Biochemist: The target is ribonuclease P protein component 4, with this sequence: MDNKDAHRIAKKRIEYLLALAESEALRDNFLRGKRYVELARRIGLRTNTSMPKGFMYCRKCLNPLIPGKNCHVRLRSNRVVIHCHNCGNIKRIPYLKEKRKAKKCQGFQEPS

The starting minibinder is: DDDLDEATEQLAKDMAQVLIDIAKDTAEDKIDEESIDKVVKAFAEMAKEDPEFRKYLLKYAEEMLKEEDDMDEEARGIFRSFIKKLRARFKKLS

Here is the predicted structure of the unmutated complex.
Amino acid sequence: MDNKDAHRIAKKRIEYLLALAESEALRDNFLRGKRYVELARRIGLRTNTSMPKGFMYCRKCLNPLIPGKNCHVRLRSNRVVIHCHNCGNIKRIPYLKEKRKAKKCQGFQEPS
Amino acid sequence: DDDLDEATEQLAKDMAQVLIDIAKDTAEDKIDEESIDKVVKAFAEMAKEDPEFRKYLLKYAEEMLKEEDDMDEEARGIFRSFIKKLRARFKKLS
């Protein structure tokens, strides 16, 4: 099995773990959700596989982020501001015109 | 591939530990059945296309069932039931 297959398998496992993390976070189980994010990140580091761009999590405390529950998201003039309520981290993402306005139904994507 | 095999084995160890943590939470009435069902289903789906992962997961879960002295008898019984559920799902894949 070559590196392409290893990356594809790792991506699928990361996706399953992040779905668990989101499900737990939606039900206010943030510590368990964090555990799944930690596992997904560990897989990514070991297989040189990036986290999916659409999954919202705090890069400082590794909690999965659910707007209105454990973070709030604000639209400022030219950026998205995400404030993690668990650790206080604030992430500011530039407003990219080709990326955002048409995709409101697709769920979250990480801007970076 | 050796890199994939090491990642698969380590993930199986980590997931077996997650099941122990959930069994302890269940024994303490800190987790609901929906969360339990989702994790068992997700772990089975991660293993669905990977016989080596199924093998490692069951291997490490059985070893941890015998060796983990941090579980009381109620948590141990719950952890055993998780292993039984996973084994049953893996049998259907054969």

Structural biologist: All structures and outcomes here are computed rather than measured, with each effect judged by comparing how predicted interfaces score.

Biochemist: What do S35H, K38Y, M46K and D50W do to the starting binder?

Structural biologist: They give a large predicted loss, with no reliable placement on the target. Originally, S35 hydrogen-bonds to target E24 and R27, K38 hydrogen-bonds to S23, M46 rests against R13, Y16 and L17, and D50 pairs with R13. Trading that acid and methionine for tryptophan and lysine probably suits the arginine poorly. The start remains our reference.

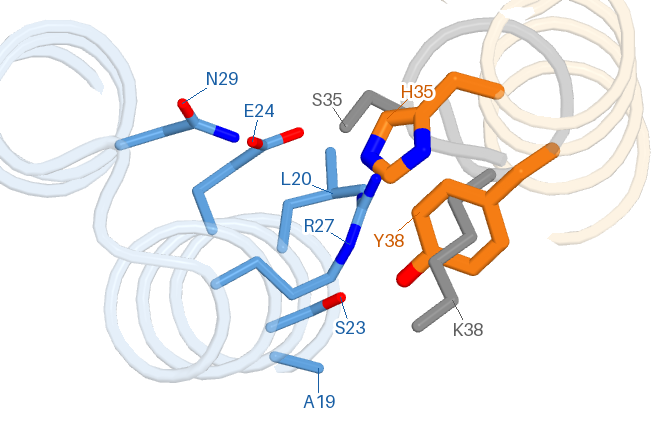
S35H and K38Y overlaid on the earlier pose near target S23, E24 and R27, with old side chains gray, new ones orange and target residues blue. In every panel, a dashed line is a polar contact in that particular model; the discussion ignores those that don't recur across predictions.

Biochemist: And V18L, A42G and E45R?

Structural biologist: That variant is far inferior by the score, and its pose is uncertain. The original residues lie against target Y36, L20 and Y16, respectively. Leucine may crowd the first contact, while glycine removes the second side chain and tends to weaken helices.

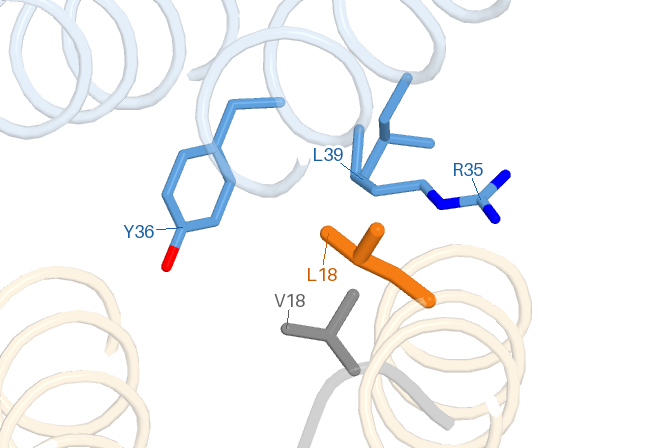
V18L beside target R35, Y36 and L39.

Biochemist: What about D25W, E34I and V39I?

Structural biologist: They are predicted to be strongly deleterious. Binder D25 and E34 form salt bridges with target R32 and R27, while V39 only grazes L20 and Y36. Neither bridge can survive a hydrophobic replacement, which may be why no convincing complex emerges.

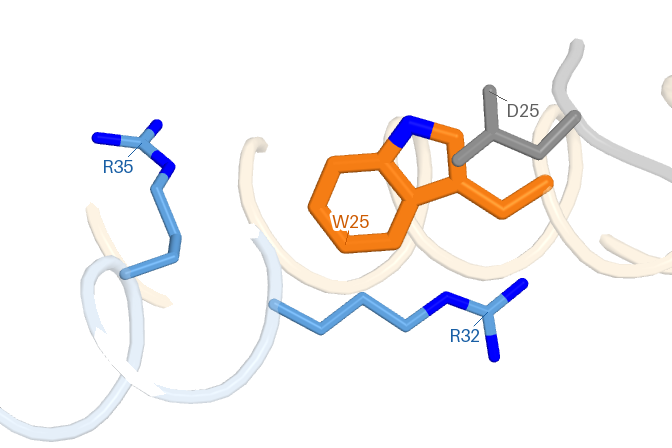
D25W beside target R32 and R35.

Biochemist: The next step combines D1Y, D14W, S35D and M46Q.

Structural biologist: A large predicted loss follows, without a dependable pose. In the reference, D1 touches target M1, and D14 lies against L39 while pairing with R42. Tryptophan cannot make that pair, and aspartate at 35 might repel target E24, but the four effects cannot be separated.

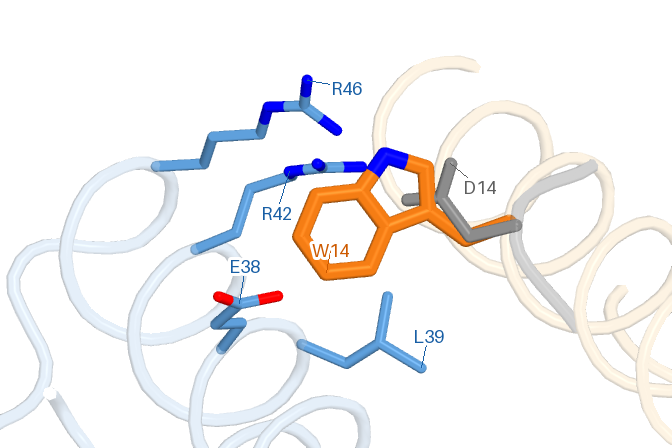
D14W overlaid on the earlier pose near target L39, R42 and R46.

Biochemist: How do D25N and M46G fare?

Structural biologist: Far worse by the score, with the docking unresolved. Asparagine keeps aspartate's shape but lacks the charge for target R32. Glycine removes the side chain covering target R13, Y16 and L17. Either could be costly.

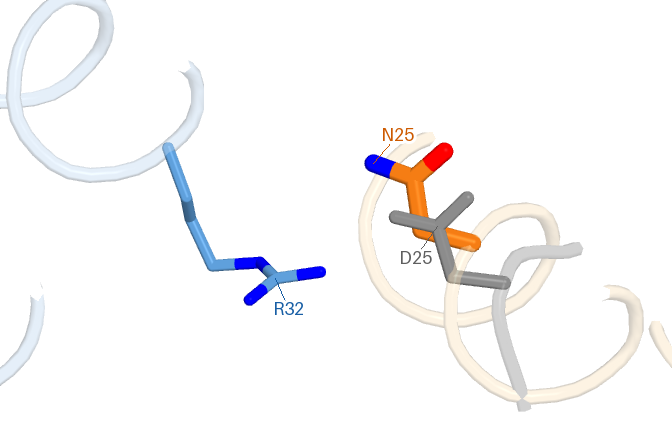
D25N overlaid on the earlier pose near target R32.

Biochemist: What happens with A7P, I22S and K30L?

Structural biologist: The design is inferior by the score and adopts a different pose. Previously, A7 brushes target T47, I22 brushes R32 and Y36, and K30 brushes R32. Now P7 meets K69, S22 grazes L75 and Y95, and L30 has no consistent partner. Such light original contacts hardly explain the move, though proline may distort the first helix.

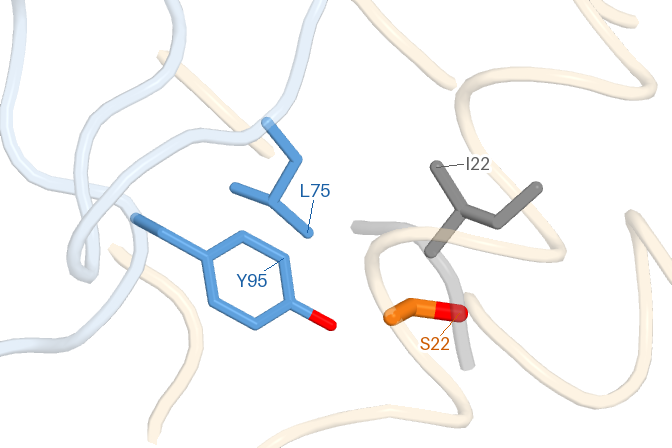
I22S near target L75 and Y95, with the old binder overlaid on the new pose.

Biochemist: And Q10L with D14S?

Structural biologist: The pair is predicted to be strongly deleterious, leaving no trustworthy pose. Binder Q10 normally lies along target R46, and D14 pairs with R42. Losing a polar amide and a negative charge plausibly makes a poorer match for those arginines.

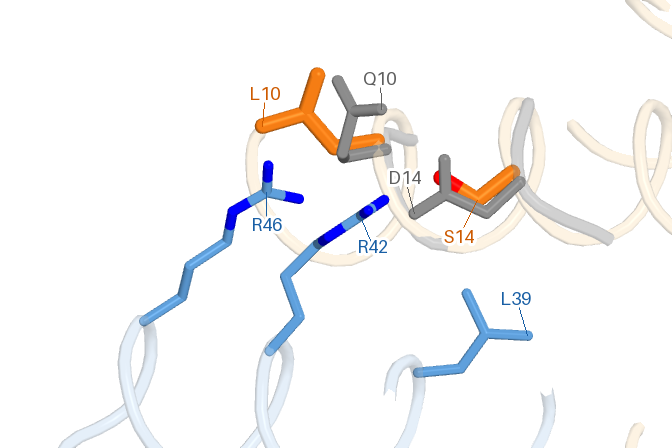
D14S and Q10L overlaid on the earlier pose near target L39, R42 and R46.

Biochemist: What comes of E34R and M46E?

Structural biologist: A large predicted loss, and the binder finds no settled position. Arginine at 34 would face target R27 with like charge instead of a salt bridge. Glutamate at 46 might suit target R13, but is a poor substitute for methionine against Y16 and L17.

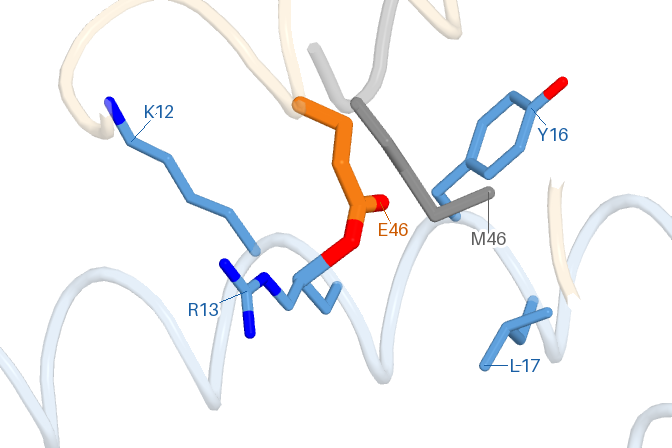
M46E beside target R13, Y16 and L17.

Biochemist: Now Q10M, D14T, D32S and A42V.

Structural biologist: These score far below the reference, with no credible docking. They remove the acids that pair with target R42 and R27 and alter the contact with R46. Valine is also bulkier than alanine against target L20, and less comfortable in a helix.

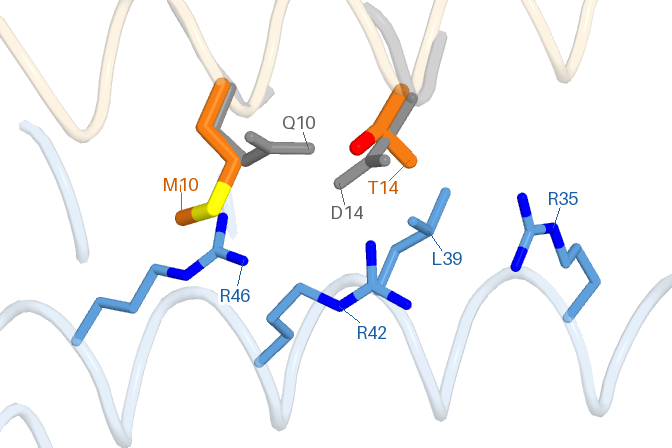
D14T and Q10M overlaid on the earlier pose near target L39, R42 and R46.

Biochemist: How about L4Y, I22M and K38Y?

Structural biologist: The predicted loss is large, and the placement unreliable. Binder L4 nestles among target M1, A6 and I9, where tyrosine may be too big. I22 makes only glancing contacts. Replacing K38 relieves a like-charge encounter with target R27, but gives up lysine's hydrogen bond to S23.

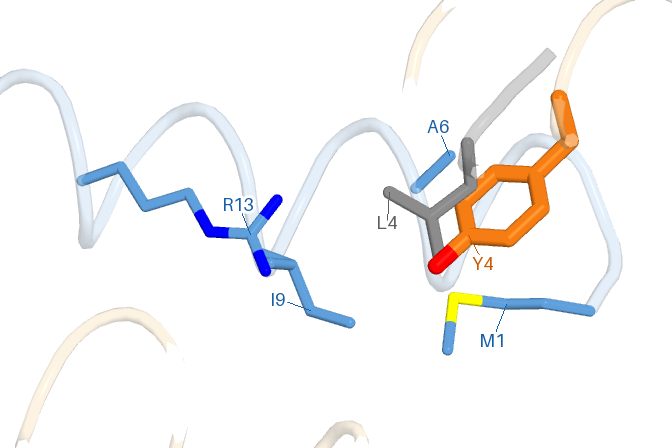
L4Y beside target M1, A6 and I9.

Biochemist: What of D14K, K30R, E34N and E49Q?

Structural biologist: They are predicted to be strongly deleterious, with no well-defined complex. K30R is conservative, but the others remove salt bridges to target R42, R27 and K12. Lysine at 14 would probably repel R42 as well.

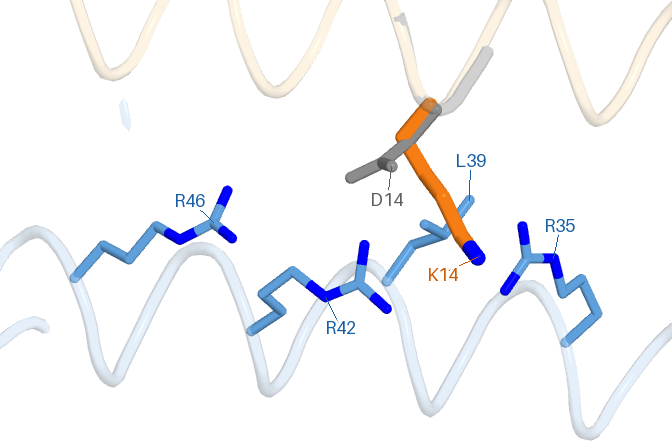
D14K overlaid on the earlier pose near target L39, R42 and R46.

Biochemist: And Q10M, L11R and E49N?

Structural biologist: The variant is far inferior by the score and has no reliable pose. Binder L11 sits against target R13 and I43, so arginine would bring positive charge into an already basic area. The contact with target R46 changes too, and the bridge to K12 is forfeited.

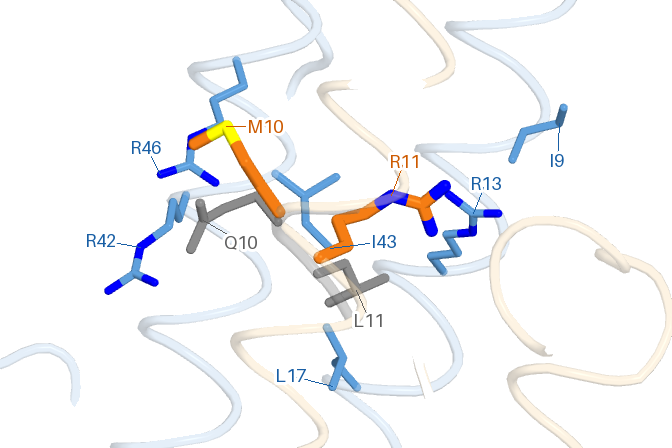
L11R and Q10M overlaid on the earlier pose near target R13, I43 and R46.

Biochemist: What do D25S and D32N give?

Structural biologist: A large predicted loss, with the pose in doubt. Both replacements stay small and polar, but neither can form the salt bridges to target R32 and R27. That suggests charge itself matters at one or both positions.

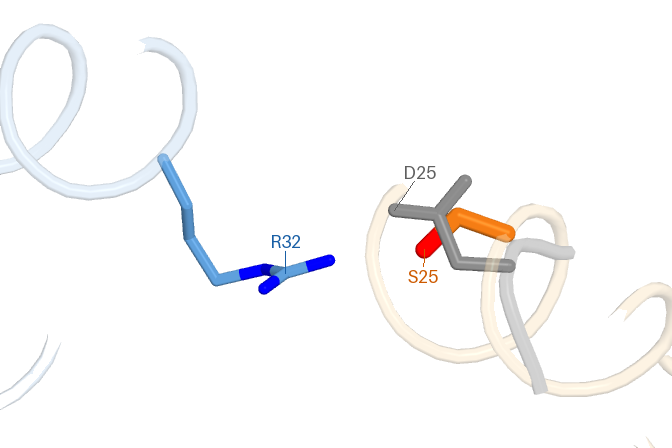
D25S overlaid on the earlier pose near target R32.

Biochemist: What about L11D and D21E?

Structural biologist: They bring a large predicted gain and become the new reference. Where L11 touches target R13 and I43, D11 keeps the I43 contact and forms a salt bridge with R46. D21 has no regular partner, whereas the longer E21 lies against target R35 and pairs with it.

Nearby, binder D14 leaves target L39 and R42 to pair with R46, and M15 takes up L39. At the binder's tip, D1 loses target M1 and L4 gains D2. Better charge matching is the likely explanation, though neither substitution is tested alone.

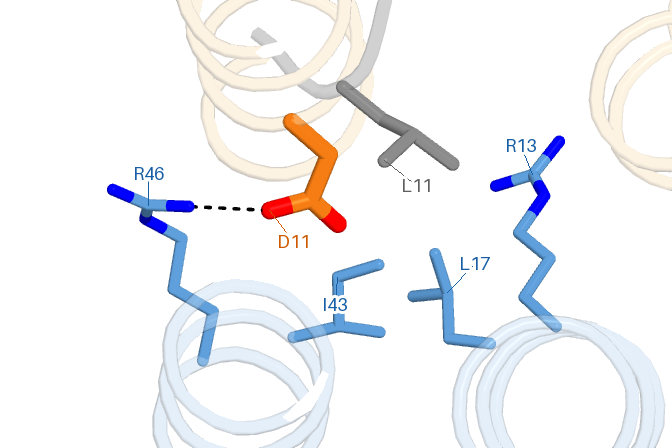
L11D beside target R13, I43 and R46.

Biochemist: From there, what do L4M, E21M and E45D do?

Structural biologist: They are predicted to be about neutral, so the reference stays. The pose shifts. M21 gives up the bridge to target R35 but lies against R32, R35 and Y36, with a backbone hydrogen bond to R32. Position 4 trades target D2 and N3 for a light touch on A6, and position 45 leaves Y16, just grazing K12. Binder M15 and V18 gain target L17, while I22 loses R32 and Y36. The gains and losses appear to cancel.

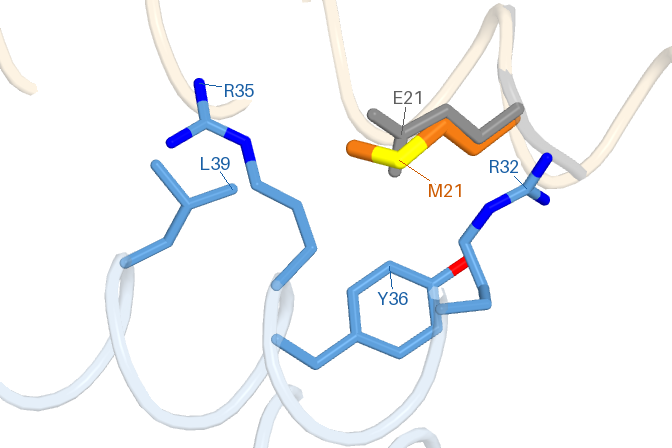
E21M near target R32, R35 and Y36, with the old binder overlaid on the new pose.

Biochemist: And D3R, L4V, I22M and E49R?

Structural biologist: This set is superior by the score and is carried forward. The smaller V4 meets target M1 and A6 instead of D2 and N3. Position 3 has no stable contact before or after, M22 loses isoleucine's contacts with target R32, R35 and Y36, and R49 loses glutamate's bridges to R8 and K12.

Meanwhile, target R13 gains a hydrogen bond from binder T8 and a salt bridge from D11, though it loses a backbone hydrogen bond with M46. That rearrangement may help, but with so much lost, the contacts only partly explain the result.

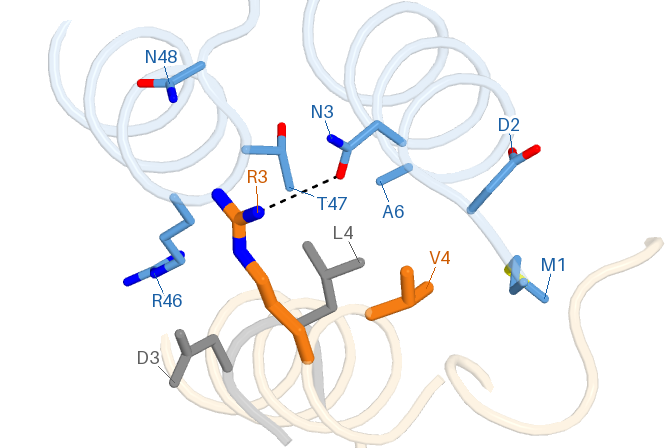
L4V and D3R near target M1, D2, N3 and A6.

Biochemist: How do D1S, E21D and E45M fare?

Structural biologist: They are predicted to be beneficial, and all are kept. Position 1 skims target M1 either way. Returning to aspartate at 21 reduces the R35 bridge to a faint contact. M45 lies against target Y16, as glutamate does, and adds a backbone hydrogen bond to K12, while binder M15 regains L39. Methionine may suit the aromatic ring better, though its share is not isolated.

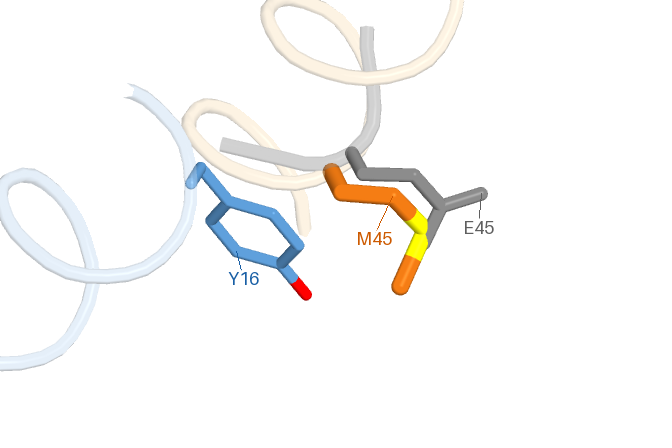
E45M beside target Y16.

Biochemist: Which design is best overall?

Structural biologist: That last one, which is far superior to the start by the score and has a confidently predicted interface. It carries D1S, D3R, L4V, L11D, I22M, E45M and E49R: SDRVDEATEQDAKDMAQVLIDMAKDTAEDKIDEESIDKVVKAFAMMAKRDPEFRKYLLKYAEEMLKEEDDMDEEARGIFRSFIKKLRARFKKLS

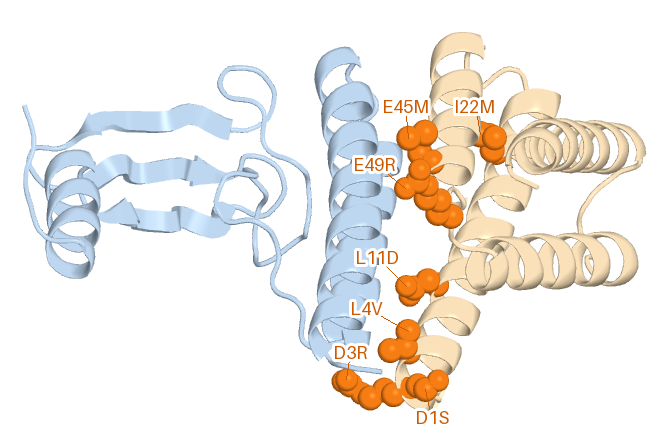
The final complex, with the target pale blue, the binder pale orange and side chains differing from the start as orange spheres.

Biochemist: So what does this target want from a binder?

Structural biologist: The predictions favor acids facing its arginines. In the final model, binder D11 pairs with target R13 and R46, D14 with R42 and R46, D25 with R32, D32 and E34 with R27, and D50 with R13. Hydrogen bonds come from binder T8 to R13, S35 to E24 and R27, and K38 to S23, while Q10 lies along R46.

They also favor nonaromatic hydrophobic side chains between these anchors: binder V4 against target M1 and A6, M15 against L17 and L39, V39 and A42 against L20, and M45 and M46 against Y16, with M46 also covering L17. The bridges from binder positions 21 and 49 appear dispensable.

The predictions argue against neutralizing or reversing the acids at binder positions 14, 25, 32 and 34, placing a positive charge at 11, replacing M46 with glycine or a polar residue, or putting proline in the first helix. Every step combines substitutions, so these preferences remain inferences.